The target was a DUF4232 domain-containing protein, of which the modelled sequence may represent a single domain. Its binding site comprised an exposed β-strand edge and a neighbouring hydrophobic patch, bordered by arginine-bearing loops. The binder was a 66-residue minibinder. All structures and binding outcomes described here were computed, and none rests on an experimental measurement.

Target sequence: MEAALGHRAVVVKVTNCRSKAITVDGYPDVAVLNARRRTMHVTVTRGTSYMAIDPGPTRIRLDKGESAIAAISWSNTVEVAEDKASGTYLTVARSAGERPVVWPVDTDLGSTAKLTLTAWCLELPN

Starting binder sequence: MKLTYEYDKEYNQIKVTADDKDSTVEDVKEFLRKNGIEIPDEIIEARIISDDGRPGGEFAFPPKEQ

Predicted structure:
């Protein structure tokens, strides 16, 4: 995956470190936080973006040491200055209901305030 | 490769930062063992793709409960 002007992405990977296999299905659970670590209102959509092709949800079995990958993408385009949105942290969980992890990520969402997610997969399509 | 870690009290998580694009979960596991940190049930990593791209990776997980 290559960077492009005005288009941003984070590639996330979950690795099973358990001895028992796990099943990964659907899409990552994602939120954007402001500098005060409060959840921002962001439209989260599923599908293909400029940065990544969404292969659609499949049921993935991960044995110990195996991983699944997803992409989280956005555009920083500003059409209306008053609508400009900027996040400071990204949270990700393997699925809804799981404990999320958090990273500092400058999520300059421009005026769109939108993230697009791919499903979990073994390898992101080109 | 340089690995560092920090604990985030608000999210009760450990974050390992690697400065090498070729870093792997196995590098993280070795680092955790050397620092006396128990290997978690799963590790989630993030790599930011941007014009200013950072060459390394961020790995995060809750600490193993005792």
């Amino acid at each position: 995956m290559e960077a492009a002007l005005g288009h941003r992405a984070v590639v996330v990977k979950v690795t099973n470190c358990r001895s028992k296999a796990i099943t990964v299905d659907g899409y990552p659970d994602v939120a954007v936080l402001n500098a005060r670590r409060r959840t921002m209102h962001v439209t989260v959509t599923r599908g293909t973006s400029y940065m990544a092709i969404d292969p659609g949800p499949t049921r993935i079995r991960l044995d110990k040491g195996e991983s699944a990958i997803a992409a989280i993408s956005w555009s920083n385009t500003v059409e209306v200055a008053e609508d400009k949105a900027s996040g400071t942290y990204l949270t990700v969980a393997r699925s809804a209901g799981e404990r999320p992890v958090v990273w500092p990520v400058d999520t300059d969402l421009g005026s769109t305030a939108k993230l697009t997610l791919t499903a979990w997969c073994l390898e992101l399509p080109n | 490769m340089k690995l560092t870690y920090e604990y985030d009290k608000e999210y009760n998580q450990i974050k390992v930062t690697a400065d090498d694009k070729d870093s792997t979960v196995e590098d993280v596991k070795e680092f955790l063992r050397k620092n006396g940190i128990e290997i978690p049930d799963e590790i989630i990593e993030a790599r930011i793709i941007s014009d200013d791209g950072r060459p390394g990776g961020e790995f995060a997980f809750p600490p193993k409960e005792q």

In the starting model, the binder's backbone between Asp41 and Ile49 hydrogen-bonded along the target's edge, from Arg18 back to Ala9. Other binder side chains covered the target's Val101, Val102 and Trp103, while acidic residues met its Arg8, Arg18, Arg37, Arg94 and Arg99. This design was the first baseline, and a variant replaced the baseline only if it was predicted to bind better. All changes refer to the binder.

Swapping in R47A+A60T was predicted to leave a far weaker binder, for which no reliable pose emerged. The binder's loop residue Arg47 had paired through its backbone with target Val11, and Ala60, in its fifth strand, had rested against target Val101 and Trp103. Alanine can make the same backbone bond, so any harm at 47 was probably indirect, while a branched threonine may have crowded the patch.

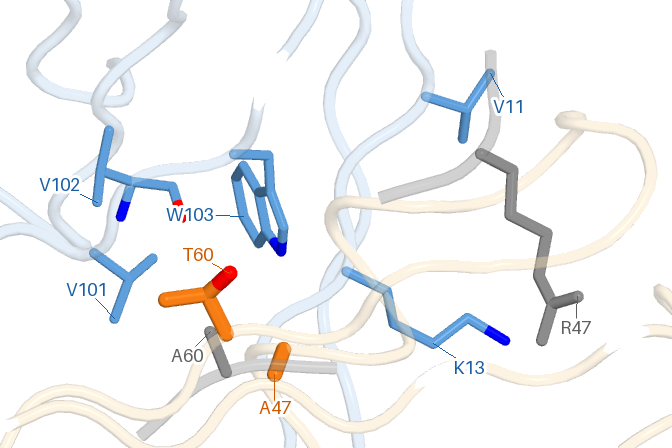
R47A+A60T laid onto the baseline pose near target Val11, Val101 and Trp103, with old side chains gray, new ones orange and target residues blue. In every panel, a dashed line is a polar contact in that particular model; a bond that most other predictions lack is treated as absent in the text.

Against the baseline, Y11W+A60N was predicted to tie on binding. In a binder loop, Tyr11 had lain against target Leu33, Thr91 and Val102; tryptophan kept the two hydrophobic partners and exchanged Thr91 for Arg37. The binder's Asn60 retained alanine's contacts and added a hydrogen bond to the backbone of target Val102. Losses elsewhere, including the salt bridge from binder Asp8 to target Arg37, may have offset these gains.

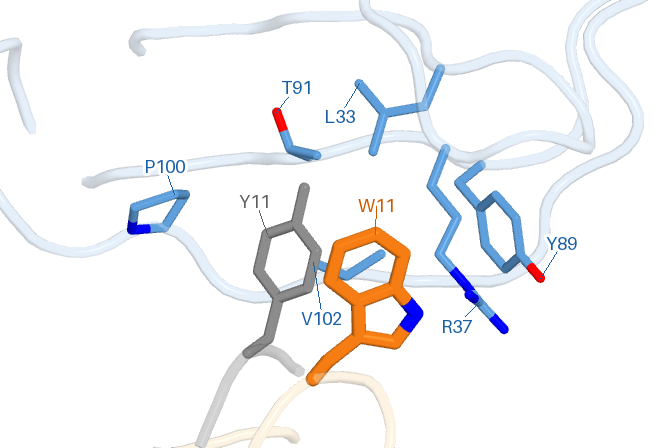
Y11W beside target Leu33, Arg37, Thr91 and Val102.

When it came to Y11F+P40R, predicted binding became much worse, and the complex could not be modelled with confidence. Phenylalanine preserved the ring of the binder's Tyr11, removing only its hydroxyl. The binder's Pro40 had merely grazed target Cys17, but it immediately preceded the paired segment. Arginine there may have loosened the loop or introduced positive charge too near target Arg18.

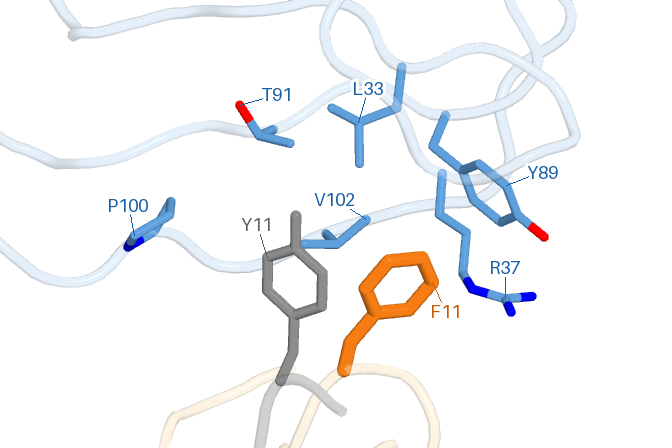
Y11F among target Leu33, Arg37, Thr91 and Val102.

With P40A+R47E in place, the binder was expected to bind far more loosely, again without a dependable pose. Alanine removed the proline's backbone restraint, and glutamate reversed the charge of the binder residue paired with target Val11. Both positions had already figured in steep losses, so neither change could be singled out.

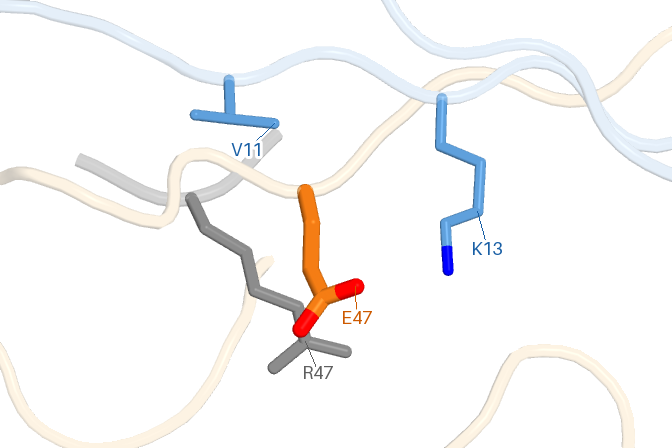
R47E superimposed on the baseline pose beside target Val11 and Lys13.

Introducing E42G+A46V gave a much weaker binder in the prediction, with no trustworthy placement on the target. In the binder's third strand, Glu42 had formed salt bridges with target Arg18 and Arg94. Glycine can form neither and is also a poor strand former. Valine added branching where the binder's small Ala46 had met target Trp103, which may have compounded the loss.

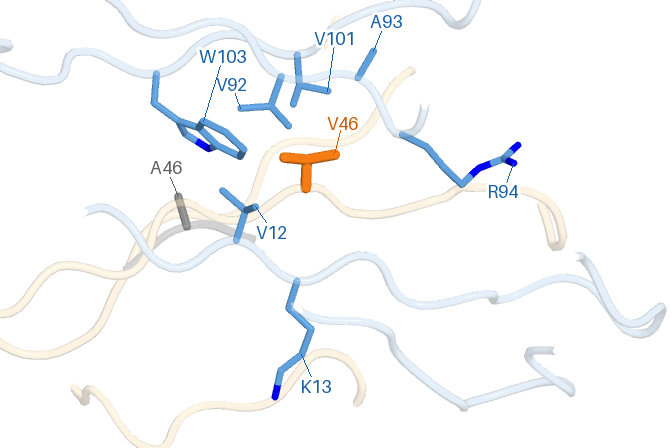
A46V superimposed on the baseline pose near target Val12, Val101 and Trp103.

Relative to the baseline, K29N+R47H lost on predicted binding. The binder's helical Lys29 had leaned against target Cys17, which the shorter asparagine scarcely reached. His47 kept the backbone bond to target Val11, but binder Ile49 lost its packing against that valine and binder Lys15 left target Trp103. Intact backbone pairing at 47 was evidently not enough.

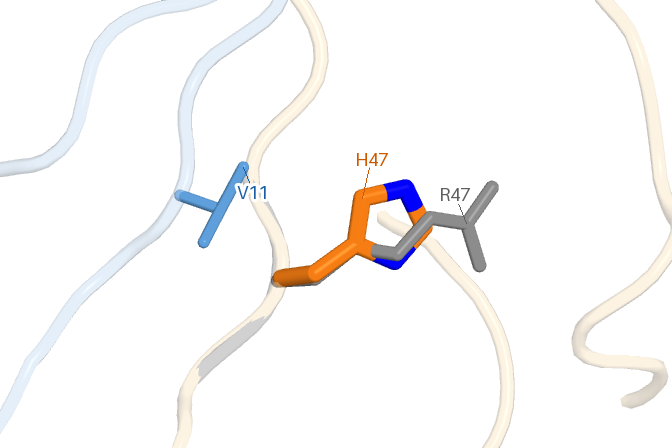
R47H next to target Val11.

For Q13V+A46G, computed binding stayed about where it was. In the binder's second strand, Gln13 had touched target Val101 and Val102 and hydrogen-bonded to the latter's backbone, whereas valine retained only the Val101 contact. The binder's Gly46 just brushed target Trp103. Neither the glutamine's hydrogen bond nor the alanine's methyl group appeared essential, although a new contact between binder Ile49 and target Met51 may have compensated.

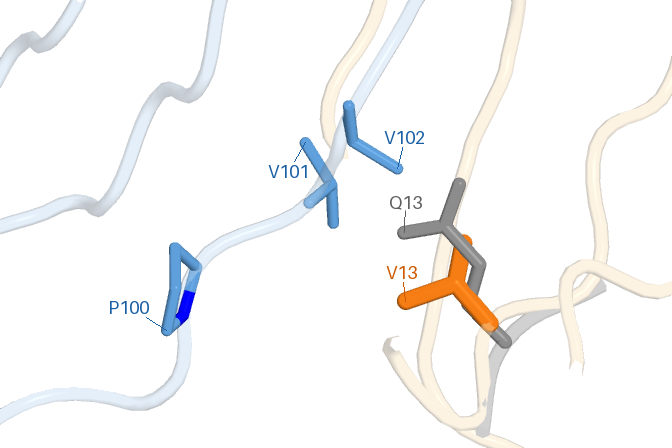
Q13V near target Pro100, Val101 and Val102.

Once A46P+I49L was introduced, the binder was predicted to hold the target more tightly, and this variant became the baseline. The binder's Pro46 lay against target Trp103, as alanine had. Its Ile49 had paired with target Ala9, but Leu49 instead paired with and rested on target Val11, while binder Arg47 gave up its bond to that residue. The end of the paired segment had thus shifted register, and binder Thr17 also reached target Trp103. Proline may have stiffened the loop in a shape suited to this arrangement, though the two contributions were not separated.

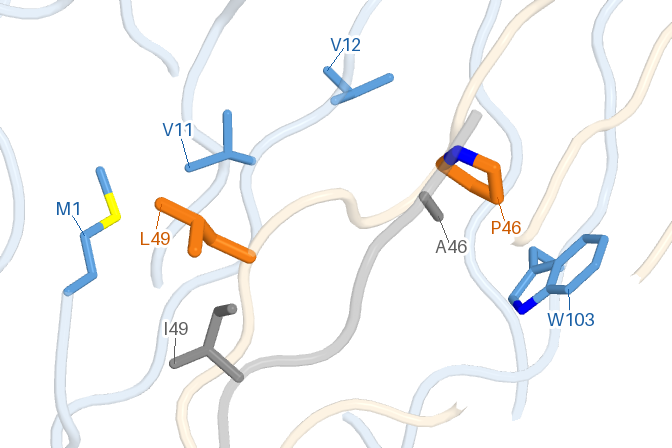
I49L and A46P near target Val11, Val12 and Trp103, with the old binder laid onto the new pose.

Swapping in D41E+E65A was expected to leave an equally good binder. Glu41, in the binder loop leading into the paired segment, preserved aspartate's backbone bonds to target Cys17 and Arg18, and its longer side chain added a salt bridge with Arg18. Near the binder's C-terminus, Ala65 gave up glutamate's salt bridge with target Arg99. The gain and loss may have cancelled, or both may have mattered little.

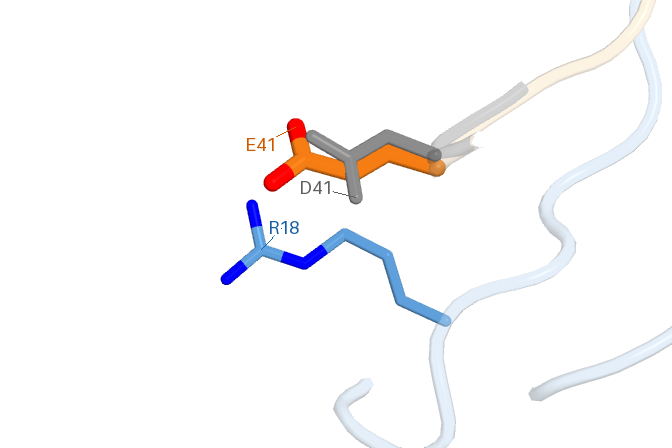
D41E beside target Arg18.

Against the baseline, L49R+F61I came out level in predicted binding. The binder's Arg49 paired with and contacted target Val11 just as leucine had, presumably using the aliphatic part of its side chain. Its Phe61 had only skimmed target Val101, and isoleucine made no lasting contact. Position 49 therefore seemed to depend more on backbone placement than on a wholly hydrophobic side chain.

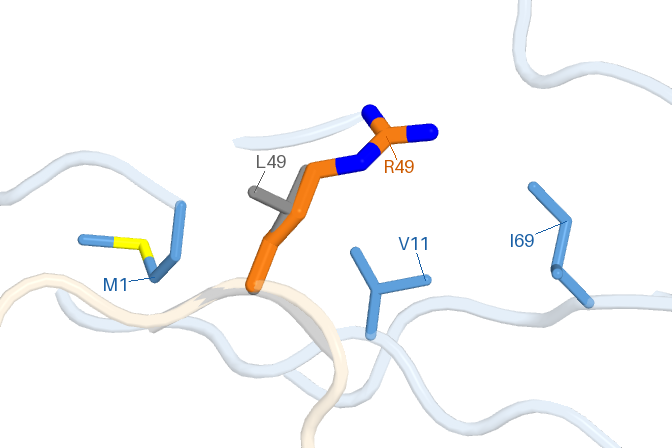
L49R near target Met1, Val11 and Ile69.

In the case of Q13S+E42D, predicted binding fell sharply and no convincing pose was found. Serine shortened the binder's side chain over target Val101 and Val102, although glutamine had already proved replaceable by valine. Aspartate kept the charge of the binder's Glu42 but not its length, and may have been unable to serve both target Arg18 and Arg94.

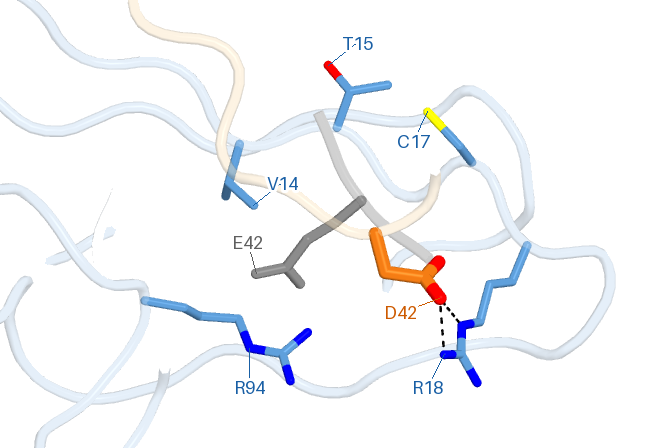
E42D near target Val14, Arg18 and Arg94.

With P40Q+F61H in place, the binder was expected to bind much more loosely, and its position on the target was unresolved. Neither original residue had done more than graze the target, Pro40 at target Cys17 and Phe61 at target Val101, so the contacts did not explain the result. A disturbance of the binder's own shape was plausible, since every replacement of its Pro40 so far had accompanied a lost pose.

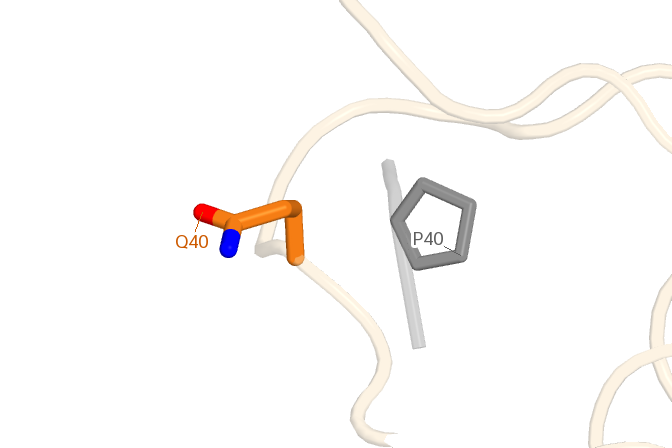
P40Q superimposed on the baseline pose, with no target residue near enough to be drawn.

Substituting L49I+E58I was predicted to leave a far weaker binder. Restoring isoleucine brought back the starting register, with binder Ile49 paired to target Ala9 and binder Arg47 to target Val11, even though Pro46 remained. In the binder's fifth strand, Glu58 had lain against target Trp103; isoleucine did not, and binder Lys15 and Thr17 also left that ring. The loss may have reflected both the reverted register and the uncovered tryptophan, and greater hydrophobicity at 58 brought no better packing.

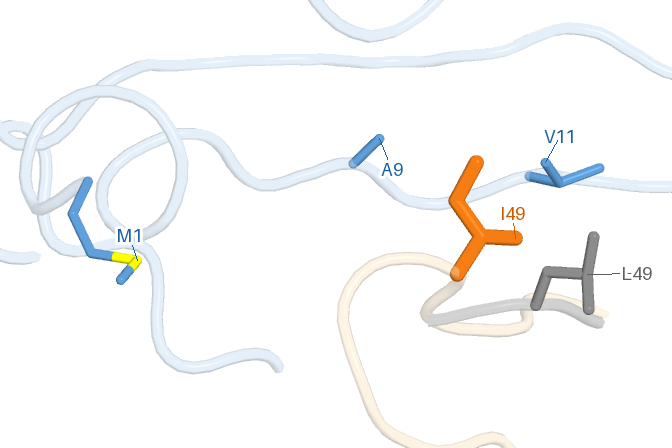
L49I beside target Met1, Ala9 and Val11.

Compared with the baseline, K29N+F59H lost heavily on predicted binding. Asparagine removed the positive charge of binder Lys29 from the vicinity of target Lys64, which should in principle have helped. However, the binder's Phe59 had been in marginal contact with target Trp103, histidine made no steady contact, and binder Lys15 and Thr17 again withdrew from the ring. The phenylalanine may have supported the binder's sheet, but K29N had now accompanied poorer coverage of this tryptophan on both occasions and could have shared responsibility.

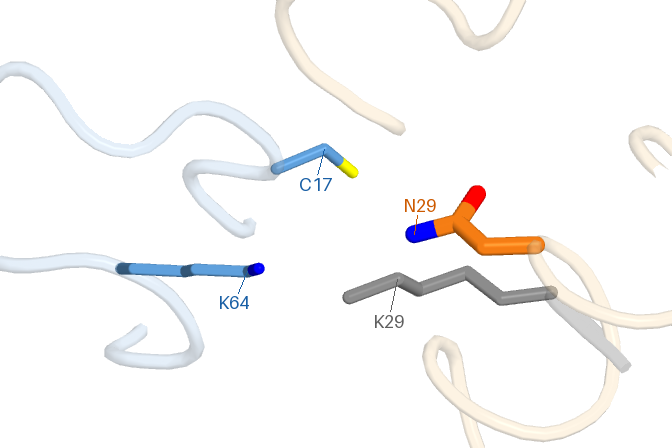
K29N near target Cys17 and Lys64.

When it came to K15N+E65Q, computed binding improved, and the variant was carried forward as the baseline. In the binder's second strand, Asn15 contacted target Trp103 as lysine had, with a shorter, neutral side chain. Binder Gln65 gave up the salt bridge with target Arg99, whereas the backbone of binder Asn12 gained a hydrogen bond to it. Because the neutral outcome with E65A had included the same exchange, K15N was the likelier contributor, perhaps by removing positive charge opposite an arginine-rich site. No variant tested it alone.

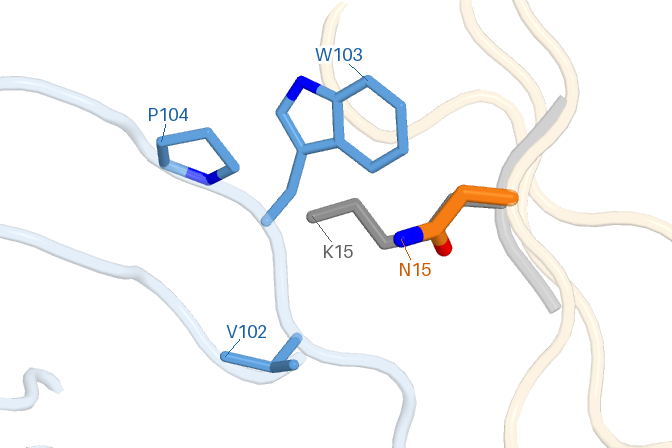
K15N beside target Val102, Trp103 and Pro104.

Once Y11N+E42D was introduced, the binder was predicted to bind far more loosely. The binder's Asn11 hydrogen-bonded to target Arg37 and still touched Val102, but lost the tyrosine's contacts with target Leu33 and Thr91. Its Asp42 kept the salt bridge with target Arg94 and lost the one with Arg18, supporting the view that glutamate's reach mattered. Binder Asn15 and Thr17 also came away from target Trp103.

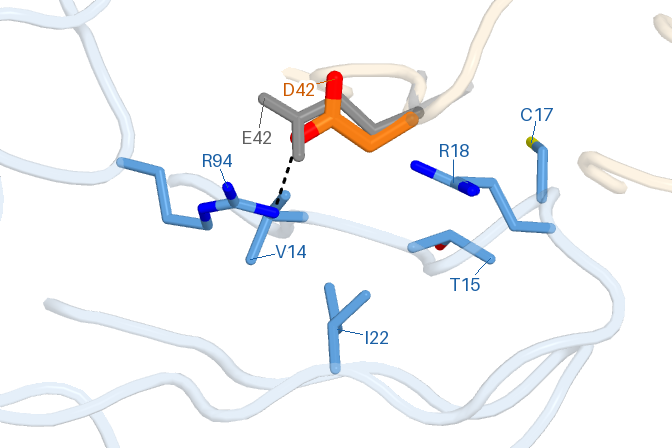
E42D among target Val14, Cys17, Arg18 and Arg94.

Swapping in V25M+I44Y gave a weaker binder in the prediction. Met25, in the binder's helix, met target Thr15 as valine had. In the paired strand, binder Tyr44 kept isoleucine's contacts with target Val14 and Val101, extended to Val92, Ala93 and Arg94, and hydrogen-bonded to the Arg94 backbone. Yet binder Asn15 and Thr17 lost target Trp103, suggesting that the bulky ring gained local contacts by pushing the neighbouring sheet away.

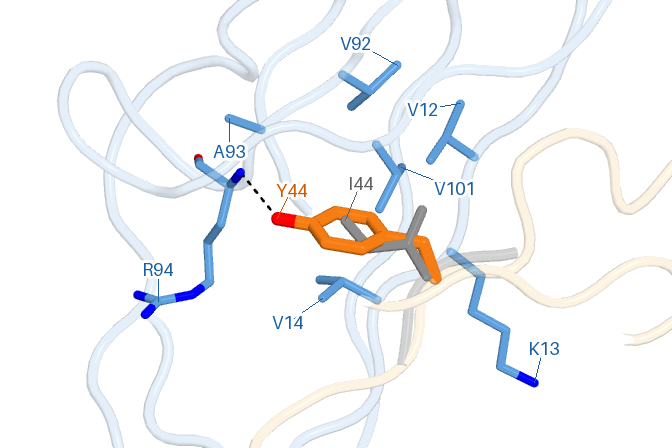
I44Y among target Val14, Val92, Ala93, Arg94 and Val101.

Against the baseline, P40L+F59V was predicted to lose by a wide margin, and it yielded no credible pose. The binder's Pro40 and Phe59 had made only glancing contact, with target Cys17 and Trp103 respectively. Both replacements were hydrophobic, so the loss more probably reflected altered loop geometry or internal packing than any missing interaction with the target.

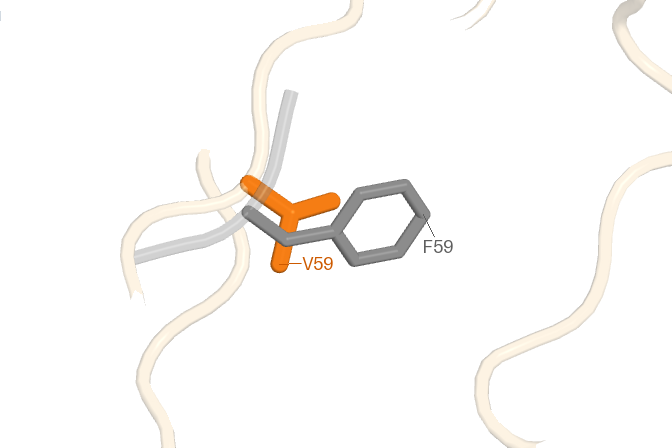
F59V, with no target residue within drawing distance.

The best design overall combined A46P+I49L with K15N+E65Q. It was predicted to bind far better than the starting design, and its interface was modelled with confidence.

Final binder sequence: MKLTYEYDKEYNQINVTADDKDSTVEDVKEFLRKNGIEIPDEIIEPRILSDDGRPGGEFAFPPKQQ

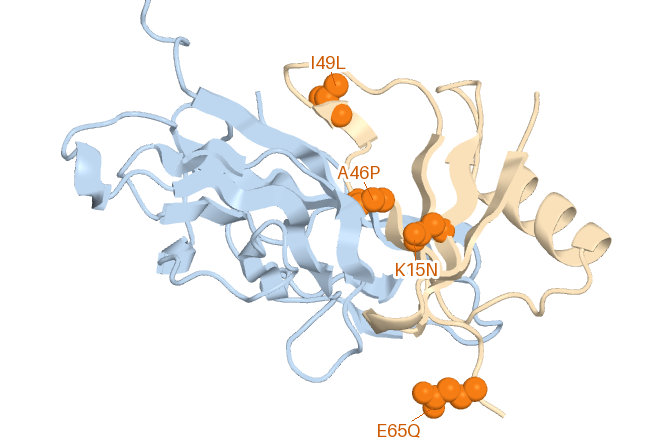
The final complex, with the target pale blue, the binder pale orange and side chains differing from the start shown as orange spheres.

Taken together, the predictions favored a binder that paired its backbone along the target's exposed edge, with binder residues 41, 43 and 45 meeting target Arg18, Cys17, Thr15 and Lys13, and binder residues 48 and 49 meeting target Val11. Leucine or arginine at 49 supported that register, with proline at 46. They also favored keeping target Trp103 covered by the binder's Asn15, Thr17, Pro46, Glu58 and Ala60, so polar side chains could serve where they fitted. A large aromatic at binder position 11 suited target Leu33 and Val102, a compact hydrophobe at 44 suited target Val14 and Val101, and glutamate at 42 spanned target Arg18 and Arg94. Binder acids at 8, 10 and 51 met target Arg37 and Arg8 but were never varied, while the acid at 65 was dispensable.

The predictions disfavored shortening the binder's Glu42, placing a bulky ring at 44, or replacing its Pro40, Arg47, Phe59 or Lys29, even though several of these residues hardly engaged the target. Since every variant carried two changes, these preferences remained inferences from recurring patterns or single pairs.